# Nanobody substitutions at the interface with a bacterial DUF190 domain-containing protein

Target, a bacterial DUF190 domain-containing protein: MQVPKNALLLRIFIGESDRDDGHPLYESIVLKAREMHLAGATVLRGPMGFGKSSRLHTTKILRLSEDLPLVIEIVDSEDKINSFLPVLETIMTSGLVTLEKVQVLQYGAVSS

Starting nanobody, numbered sequentially like the target: EVQLVESGGGLVQAGGSLRLSCVASGITLGDSALAWYRQPPGNERDWVATIYKSYRPVADSVKGRFTVSRDNAKNTLYLQMNSLEPEDTATYYCWDGRYKIWGQGTLVTVSS

Computed backbone of the complex, before any changes:
């Protein structure tokens, strides 16, 4: 599997407690990306954030929200990312989805 | 009950144009993420185009030649195909990810 120099970064902003058919949404996204042979997916957990509801998400305030913000990052070719978007919509309930153009300097082992 | 029906395929000379239609019944397309795929004879389905809200990417192999659009009043997704090449010969399918449904396909044959 090869990622071209000119690629897309897909960022998906969701809550840790978001669900897809009873399963953690972040897990469903990562597994579906793997099933579709995307080059990789990384889930990042934020210590604090808020979204459309303006509800504050943090571990520091026990009475406000337990639902920590997550960012899932996927880098792949334009074709792969764009073919993933309709599938992503089937499992997303809410959240923010952004695309950025990136240059990939290295993917996988460095060859001589 | 829920159906996607493609139409507009046929035989066309290289350099010609076709507009494919995908009409939904039993559902409203709205602003849902939709996609066009194609299956060349003896091959697997390849992604062709996505419409995701205002974002309307197409595969690299058809960039500058194909465009995707939708007409919500007619509950129809379109694929405008210009400057057709023999390599575009395939059965074209529309896909709605919300309902996980395919249309029956419409055959496009491009002669040299």
């Amino acid at each position: 599997m090869q990622v071209p120099k000119n690629a897309l970064l897909l960022r998906i902003f969701i809550g840790e407690s978001d669900r897809d058919d009873g399963h953690p949404l972040y897990e469903s996204i990562v597994l579906k990306a793997r099933e579709m042979h995307l080059a990789g997916a990384t889930v990042l957990r934020g210590p604090m954030g808020f979204g459309k509801s303006s509800r504050l998400h943090t571990t520091k305030i026990l009475r406000l929200s337990e639902d920590l913000p997550l960012v899932i990052e996927i880098v792949d070719s334009e074709d792969k990312i764009n073919s993933f978007l309709p599938v992503l919509e089937t499992i997303m309930t809410s959240g923010l989805v952004t695309l950025e153009k990136v240059q990939v300097l290295q993917y996988g082992a460095v060859s001589s | 009950e829920v159906q996607l029906v493609e139409s507009g395929g046929g035989l066309v000379q290289a350099g010609g144009s076709l507009r494919l239609s995908c009409v939904a019944s039993g559902i409203t397309l709205g602003d849902s993420a939709l996609a066009w795929y194609r299956q060349p004879p003896g091959n697997e389905r390849d992604w062709v185009a996505t419409i995701y809200k205002s974002y309307r990417p197409v595969a690299d192999s058809v960039k500058g030649r194909f465009t995707v659009s939708r007409d919500n009043a007619k509950n129809t997704l379109y694929l405008q195909m210009n400057s057709l090449e023999p390599e575009d010969t395939a059965t074209y399918y529309c896909w709605d990810g919300r309902y996980k449904i395919w249309g029956q396909g419409t055959l496009v044959t491009v002669s040299s």

All structures and effects described here were predicted by computation, and none was checked in the laboratory.

## Binder positions facing target Asn82, Pro86 and Glu89

The first variant carried p.Ala33Gln in CDR1, where alanine lay against target Pro86 and Glu89 and hydrogen-bonded to Glu89 through its backbone. The modelled interaction was weaker than that of the starting design, which remained the reference. The variant could not be placed reliably, possibly because glutamine was too long for so close an approach.

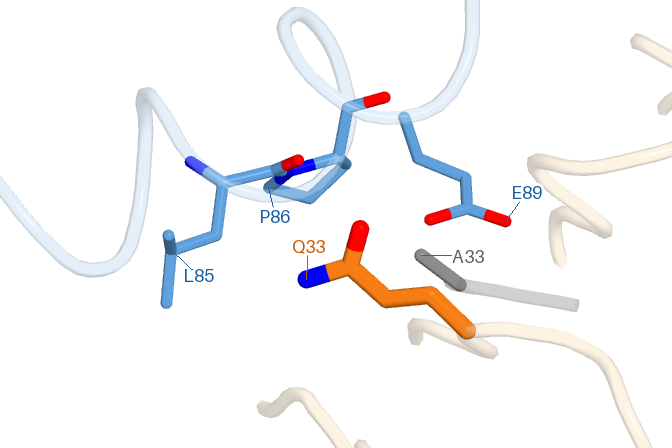
Position 33 with p.Ala33Gln near target Leu85, Pro86 and Glu89 (old side chain gray, new one orange, target residues blue). Throughout, dashed lines are the polar contacts of just the one model drawn; the text follows the consensus of the predictions, so the two can differ.

In CDR2, p.Pro57Ser replaced a proline that rested on target Asn82. This also weakened the modelled interaction. The binding arrangement became uncertain, and a polar hydroxyl may have been a poor replacement for nonpolar contact.

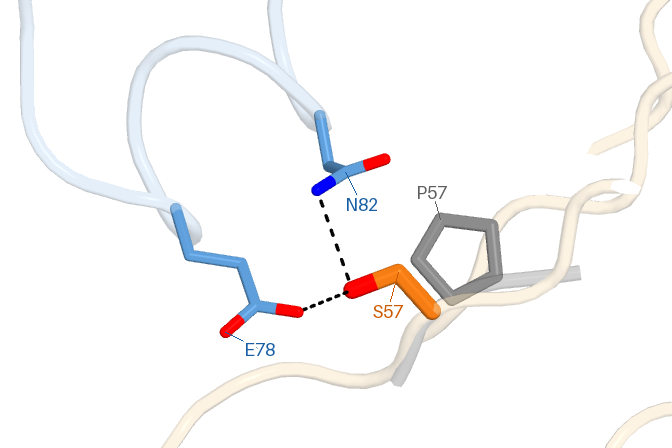
The p.Pro57Ser substitution beside target Glu78 and Asn82.

## CDR3 and its CDR1 neighbour

One variant combined p.Ser32Arg, p.Trp95Phe and p.Lys100Asp. Binder Ser32 had grazed target Glu89, Trp95 had lain against Pro86, and Lys100 had made no stable contact. The modelled interaction grew stronger, and this variant became the reference. Phe95 met target Val87, while Arg32 only brushed Glu89 and Asp100 had no steady partner. The gain could not be assigned to any one substitution.

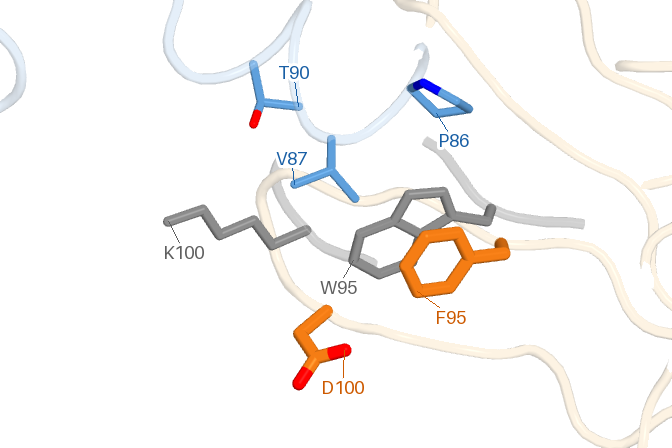
The p.Trp95Phe and p.Lys100Asp substitutions with target Pro86, Val87 and Thr90.

Binder Gly97, in marginal contact with target Thr90, was changed by p.Gly97Leu. A much weaker modelled interaction followed, with no dependable placement of the nanobody. Leucine may have crowded the helix or disfavoured a loop shape available to glycine.

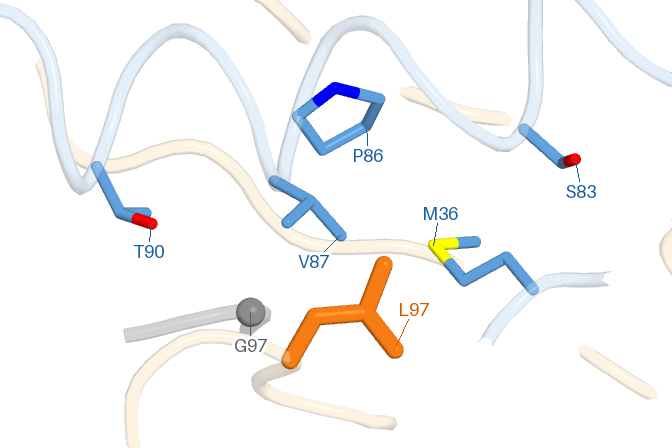
The p.Gly97Leu substitution with target Met36, Ser83, Pro86, Val87 and Thr90.

## CDR2 along target Asn82 and Leu85

The substitution p.Thr50Ile altered a residue that hydrogen-bonded to the backbone of target Asn82 and touched Pro86. The modelled interaction weakened sharply, and the complex had no well-defined arrangement. Isoleucine branches like threonine but lacks its hydroxyl, so loss of the hydrogen bond was a likely cause.

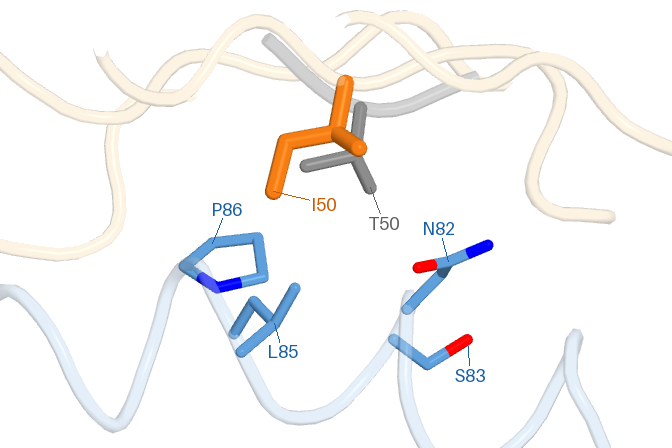
Position 50 with p.Thr50Ile, facing target Asn82, Ser83, Leu85 and Pro86.

At position 52, p.Tyr52Ile replaced a ring that lay across target Leu85 and Glu89. The result was a stronger modelled interaction and a new reference. Ile52 contacted only Leu85, a suitably hydrophobic partner. Binder Asp60 gained contact and a backbone hydrogen bond with target Asp79, Phe95 moved from Val87 to Pro86, and Arg98 lost contact with Thr90. The compact side chain may have let the nanobody settle differently along the helix.

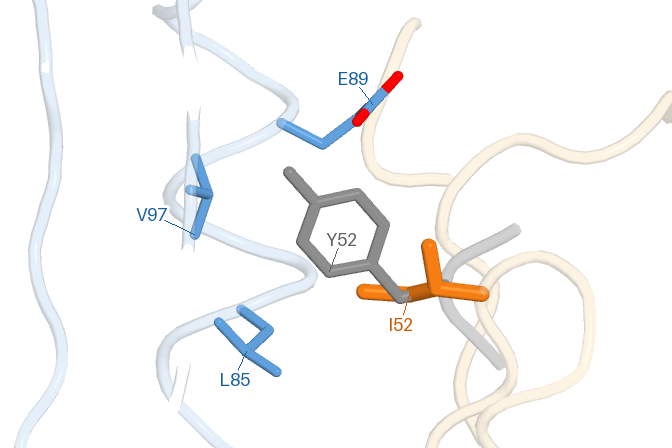
The p.Tyr52Ile substitution with target Leu85, Glu89 and Val97.

Binder Tyr55 hydrogen-bonded to target Asn82 and lay against Asn82, Leu85 and Leu99. With p.Tyr55Lys, the modelled interaction became far weaker. No reliable complex emerged, probably because a flexible, charged chain could not replace a ring that served both polar and hydrophobic partners.

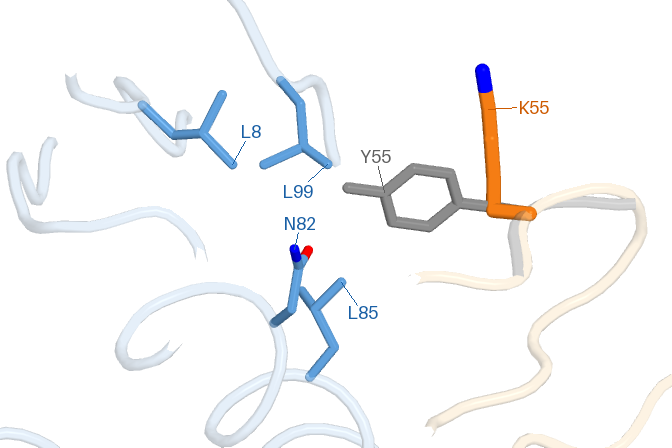
The p.Tyr55Lys variant laid onto the reference pose, with target Leu8, Asn82, Leu85 and Leu99.

## CDR1 and CDR3 around target Glu89 and Thr90

The substitutions p.Asp31Asn, p.Arg32His and p.Phe95Trp were made together. Binder Asp31 had no steady contact, Arg32 grazed target Glu89, and Phe95 rested on Pro86 and Thr90. The modelled interaction was essentially unchanged, and the reference was kept. Asn31 and His32 behaved like their predecessors, Trp95 additionally reached Val87, and Ala33 formed a backbone hydrogen bond to Glu89. Either aromatic residue appeared to fit at position 95, although opposing effects could have cancelled.

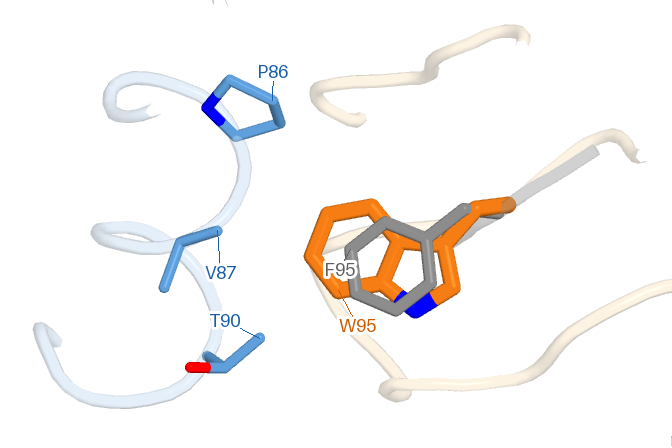
The p.Phe95Trp substitution against target Pro86, Val87 and Thr90.

In CDR3, p.Arg98Ser removed an arginine that formed a salt bridge with target Glu89. The modelled interaction got weaker. Ser98 only skimmed Glu89 and Thr90, suggesting that the long, positively charged side chain had been useful.

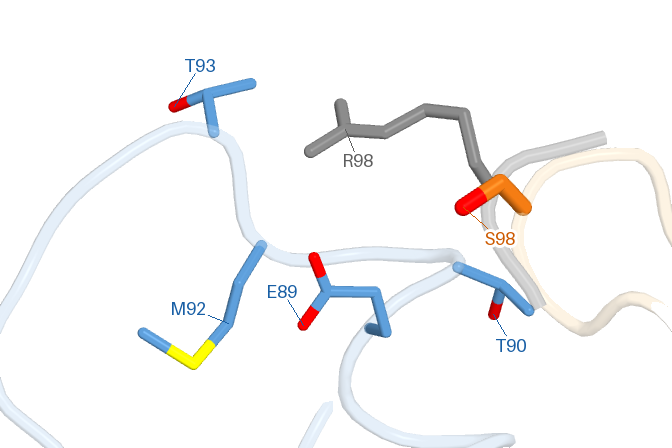
The p.Arg98Ser substitution near target Glu89, Thr90, Met92 and Thr93.

The adjacent p.Tyr99His changed a binder residue with no stable target contact. It strengthened the modelled interaction and was carried forward. His99 had no steady contact either, but binder Arg32 gained a salt bridge with target Glu89, while Ala33 lost contact with Pro86. The effect was presumably indirect, perhaps through loop positioning.

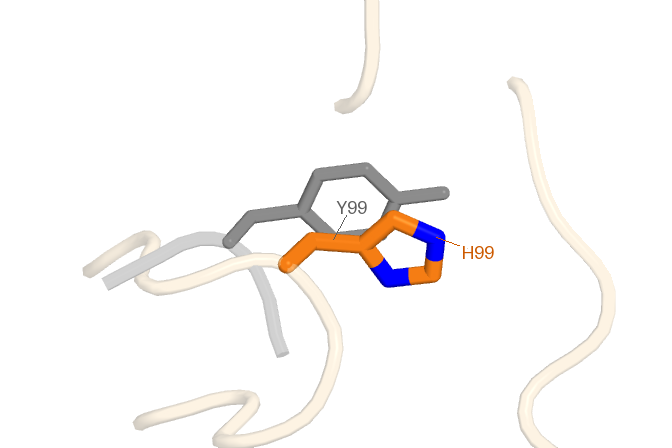
The p.Tyr99His substitution, with no target residue close enough to be drawn.

## CDR2 and CDR1 across the helix face

Binder Pro57, which rested on target Asn82, was revisited with p.Pro57Ile. This time the modelled interaction was much weaker. Ile57 still touched Asn82, but binder Tyr55 lost contact with Leu85, and the salt bridge from framework Lys63 to target Glu78 disappeared. The bulkier side chain may have displaced its surroundings.

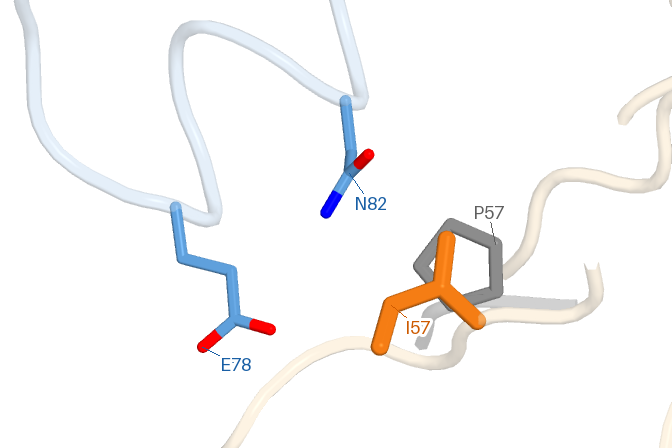
The p.Pro57Ile substitution beside target Glu78 and Asn82.

Binder Val58 had only a glancing contact with target Asp79. Introducing p.Val58Ser weakened the modelled interaction. Ser58 kept that marginal contact, but framework Trp47 lost contact with Asp79, and Thr50 lost its hydrogen bond to Asn82. Valine may therefore have helped to position nearby binder residues.

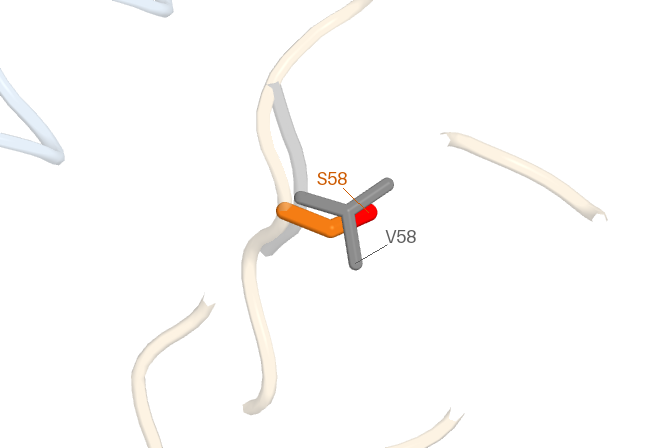
The p.Val58Ser substitution, with no target residue within drawing range.

With p.Thr50Pro, the threonine that touched target Pro86 and bonded to the Asn82 backbone was replaced again. The modelled interaction was far weaker, and the nanobody's position was unresolved. Like isoleucine, proline had no hydroxyl to offer, and it may also have distorted the binder's backbone.

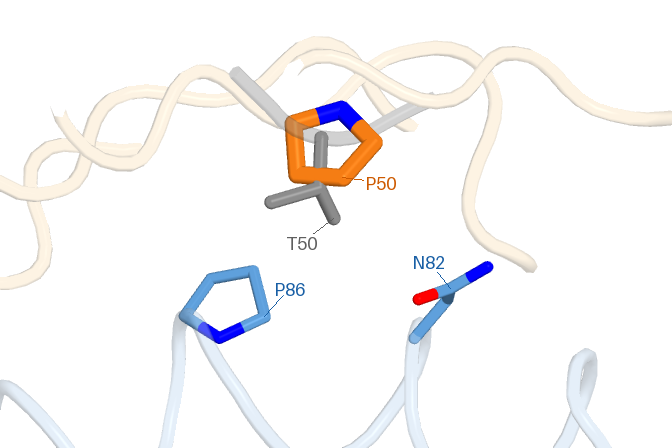
The p.Thr50Pro substitution facing target Asn82 and Pro86.

The substitution p.Ile52Leu exchanged the residue resting on target Leu85 for its isomer. A large weakening of the modelled interaction resulted. Leu52 still met Leu85, but the nanobody shifted. Binder Ala33 gained contact with Pro86, whereas Ala35 lost it, Asp60 lost its packing against Asp79, and the Arg32 salt bridge to Glu89 broke. Side-chain shape appeared to matter here beyond hydrophobicity alone.

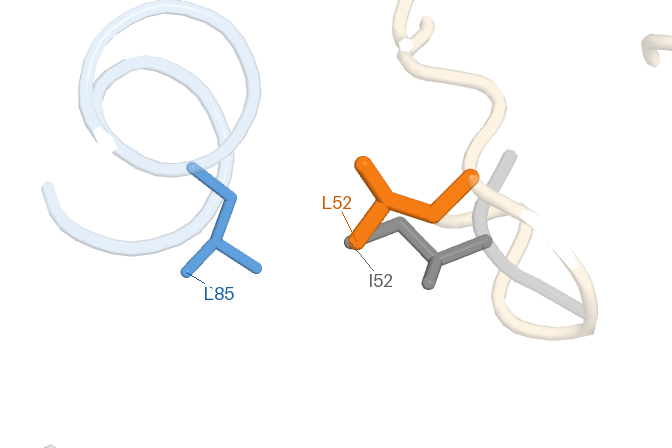
The p.Ile52Leu substitution against target Leu85.

Another variant combined p.Ala33Val, p.Ala35Gly and p.Val58His. These binder positions had touched target Glu89, Pro86 and, marginally, Asp79, respectively. Together the changes made the modelled interaction much weaker. Val33 reached both Pro86 and Glu89, Gly35 had no stable contact, and His58 only grazed Asp79. Crowding at position 33, the missing methyl group at 35 or altered support at 58 could each have contributed.

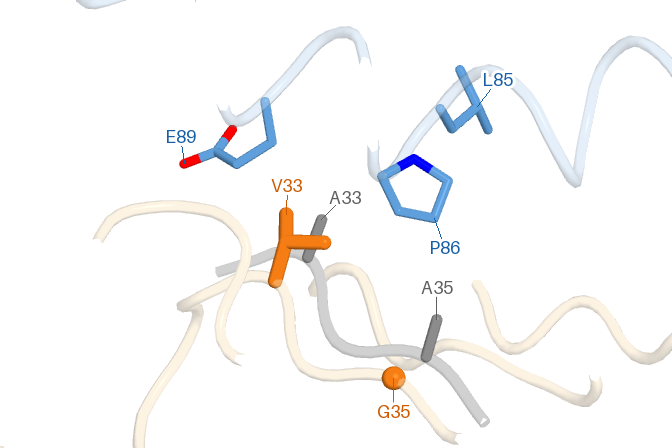
The p.Ala33Val and p.Ala35Gly substitutions with target Leu85, Pro86 and Glu89.

The substitution p.Pro57Ala again replaced the proline lying against target Asn82. The modelled interaction became stronger, and the variant was adopted as the reference. Ala57 retained the Asn82 contact, so the contacts alone did not explain the gain. Taken with the serine and isoleucine variants, the result suggested a preference for a small, nonpolar side chain.

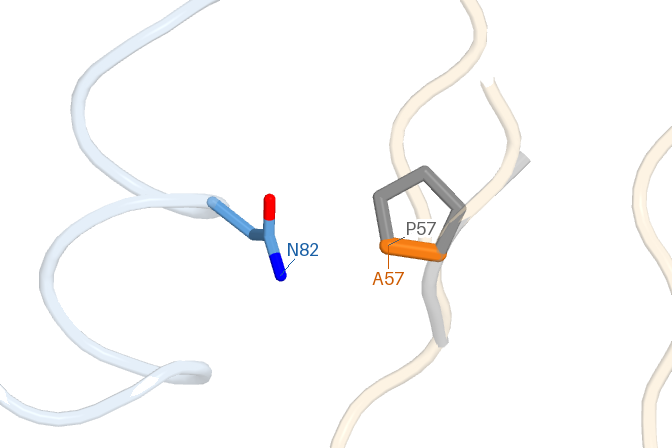
The p.Pro57Ala substitution beside target Asn82.

## The complete interface

The best design carried p.Ser32Arg, p.Tyr52Ile, p.Pro57Ala, p.Trp95Phe, p.Tyr99His and p.Lys100Asp. Its modelled interaction was far stronger than that of the starting nanobody, and its interface was predicted with confidence.

Final sequence: EVQLVESGGGLVQAGGSLRLSCVASGITLGDRALAWYRQPPGNERDWVATIIKSYRAVADSVKGRFTVSRDNAKNTLYLQMNSLEPEDTATYYCFDGRHDIWGQGTLVTVSS

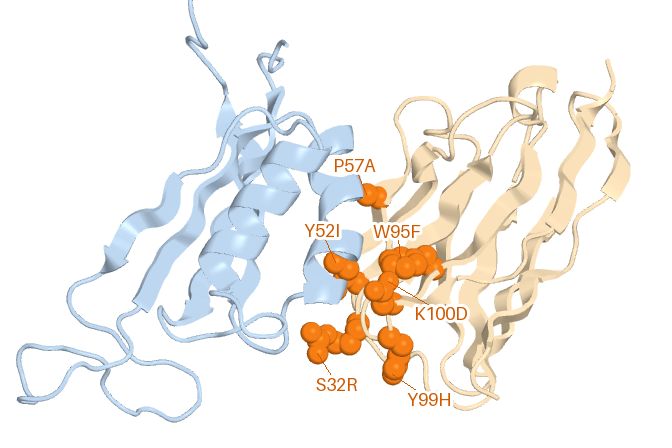
The whole final complex, with the target pale blue, the binder pale orange and side chains that differ from the start shown as orange spheres.

The predictions favoured a binder fitted closely to the target's helical surface from Glu78 to Thr90. Around target Asn82, they favoured the hydroxyl of Thr50, the ring and hydroxyl of Tyr55, and a small nonpolar residue at 57. Target Leu85 was best matched by isoleucine at 52, while Pro86 and Glu89 accommodated alanines at 35 and 33, and Pro86 and Thr90 an aromatic residue at 95.

Positive side chains suited the acidic ends of this surface. In the final model, binder Lys63 paired with target Glu78 and Arg32 with Glu89, and arginine had been preferred to serine at 98. Framework Trp47 covered Asp79, Asn82 and Ser83, and Asp60 bonded to Asp79 through the backbone despite nearby like charges, though none of these framework positions was varied.

The predictions disfavoured added bulk at binder positions 33, 57 and 97, loss of the hydroxyl at 50, leucine at 52, lysine at 55 and serine at 57 or 58. They also favoured valine at 58 and histidine at 99, residues that made little or no target contact and probably acted by positioning others.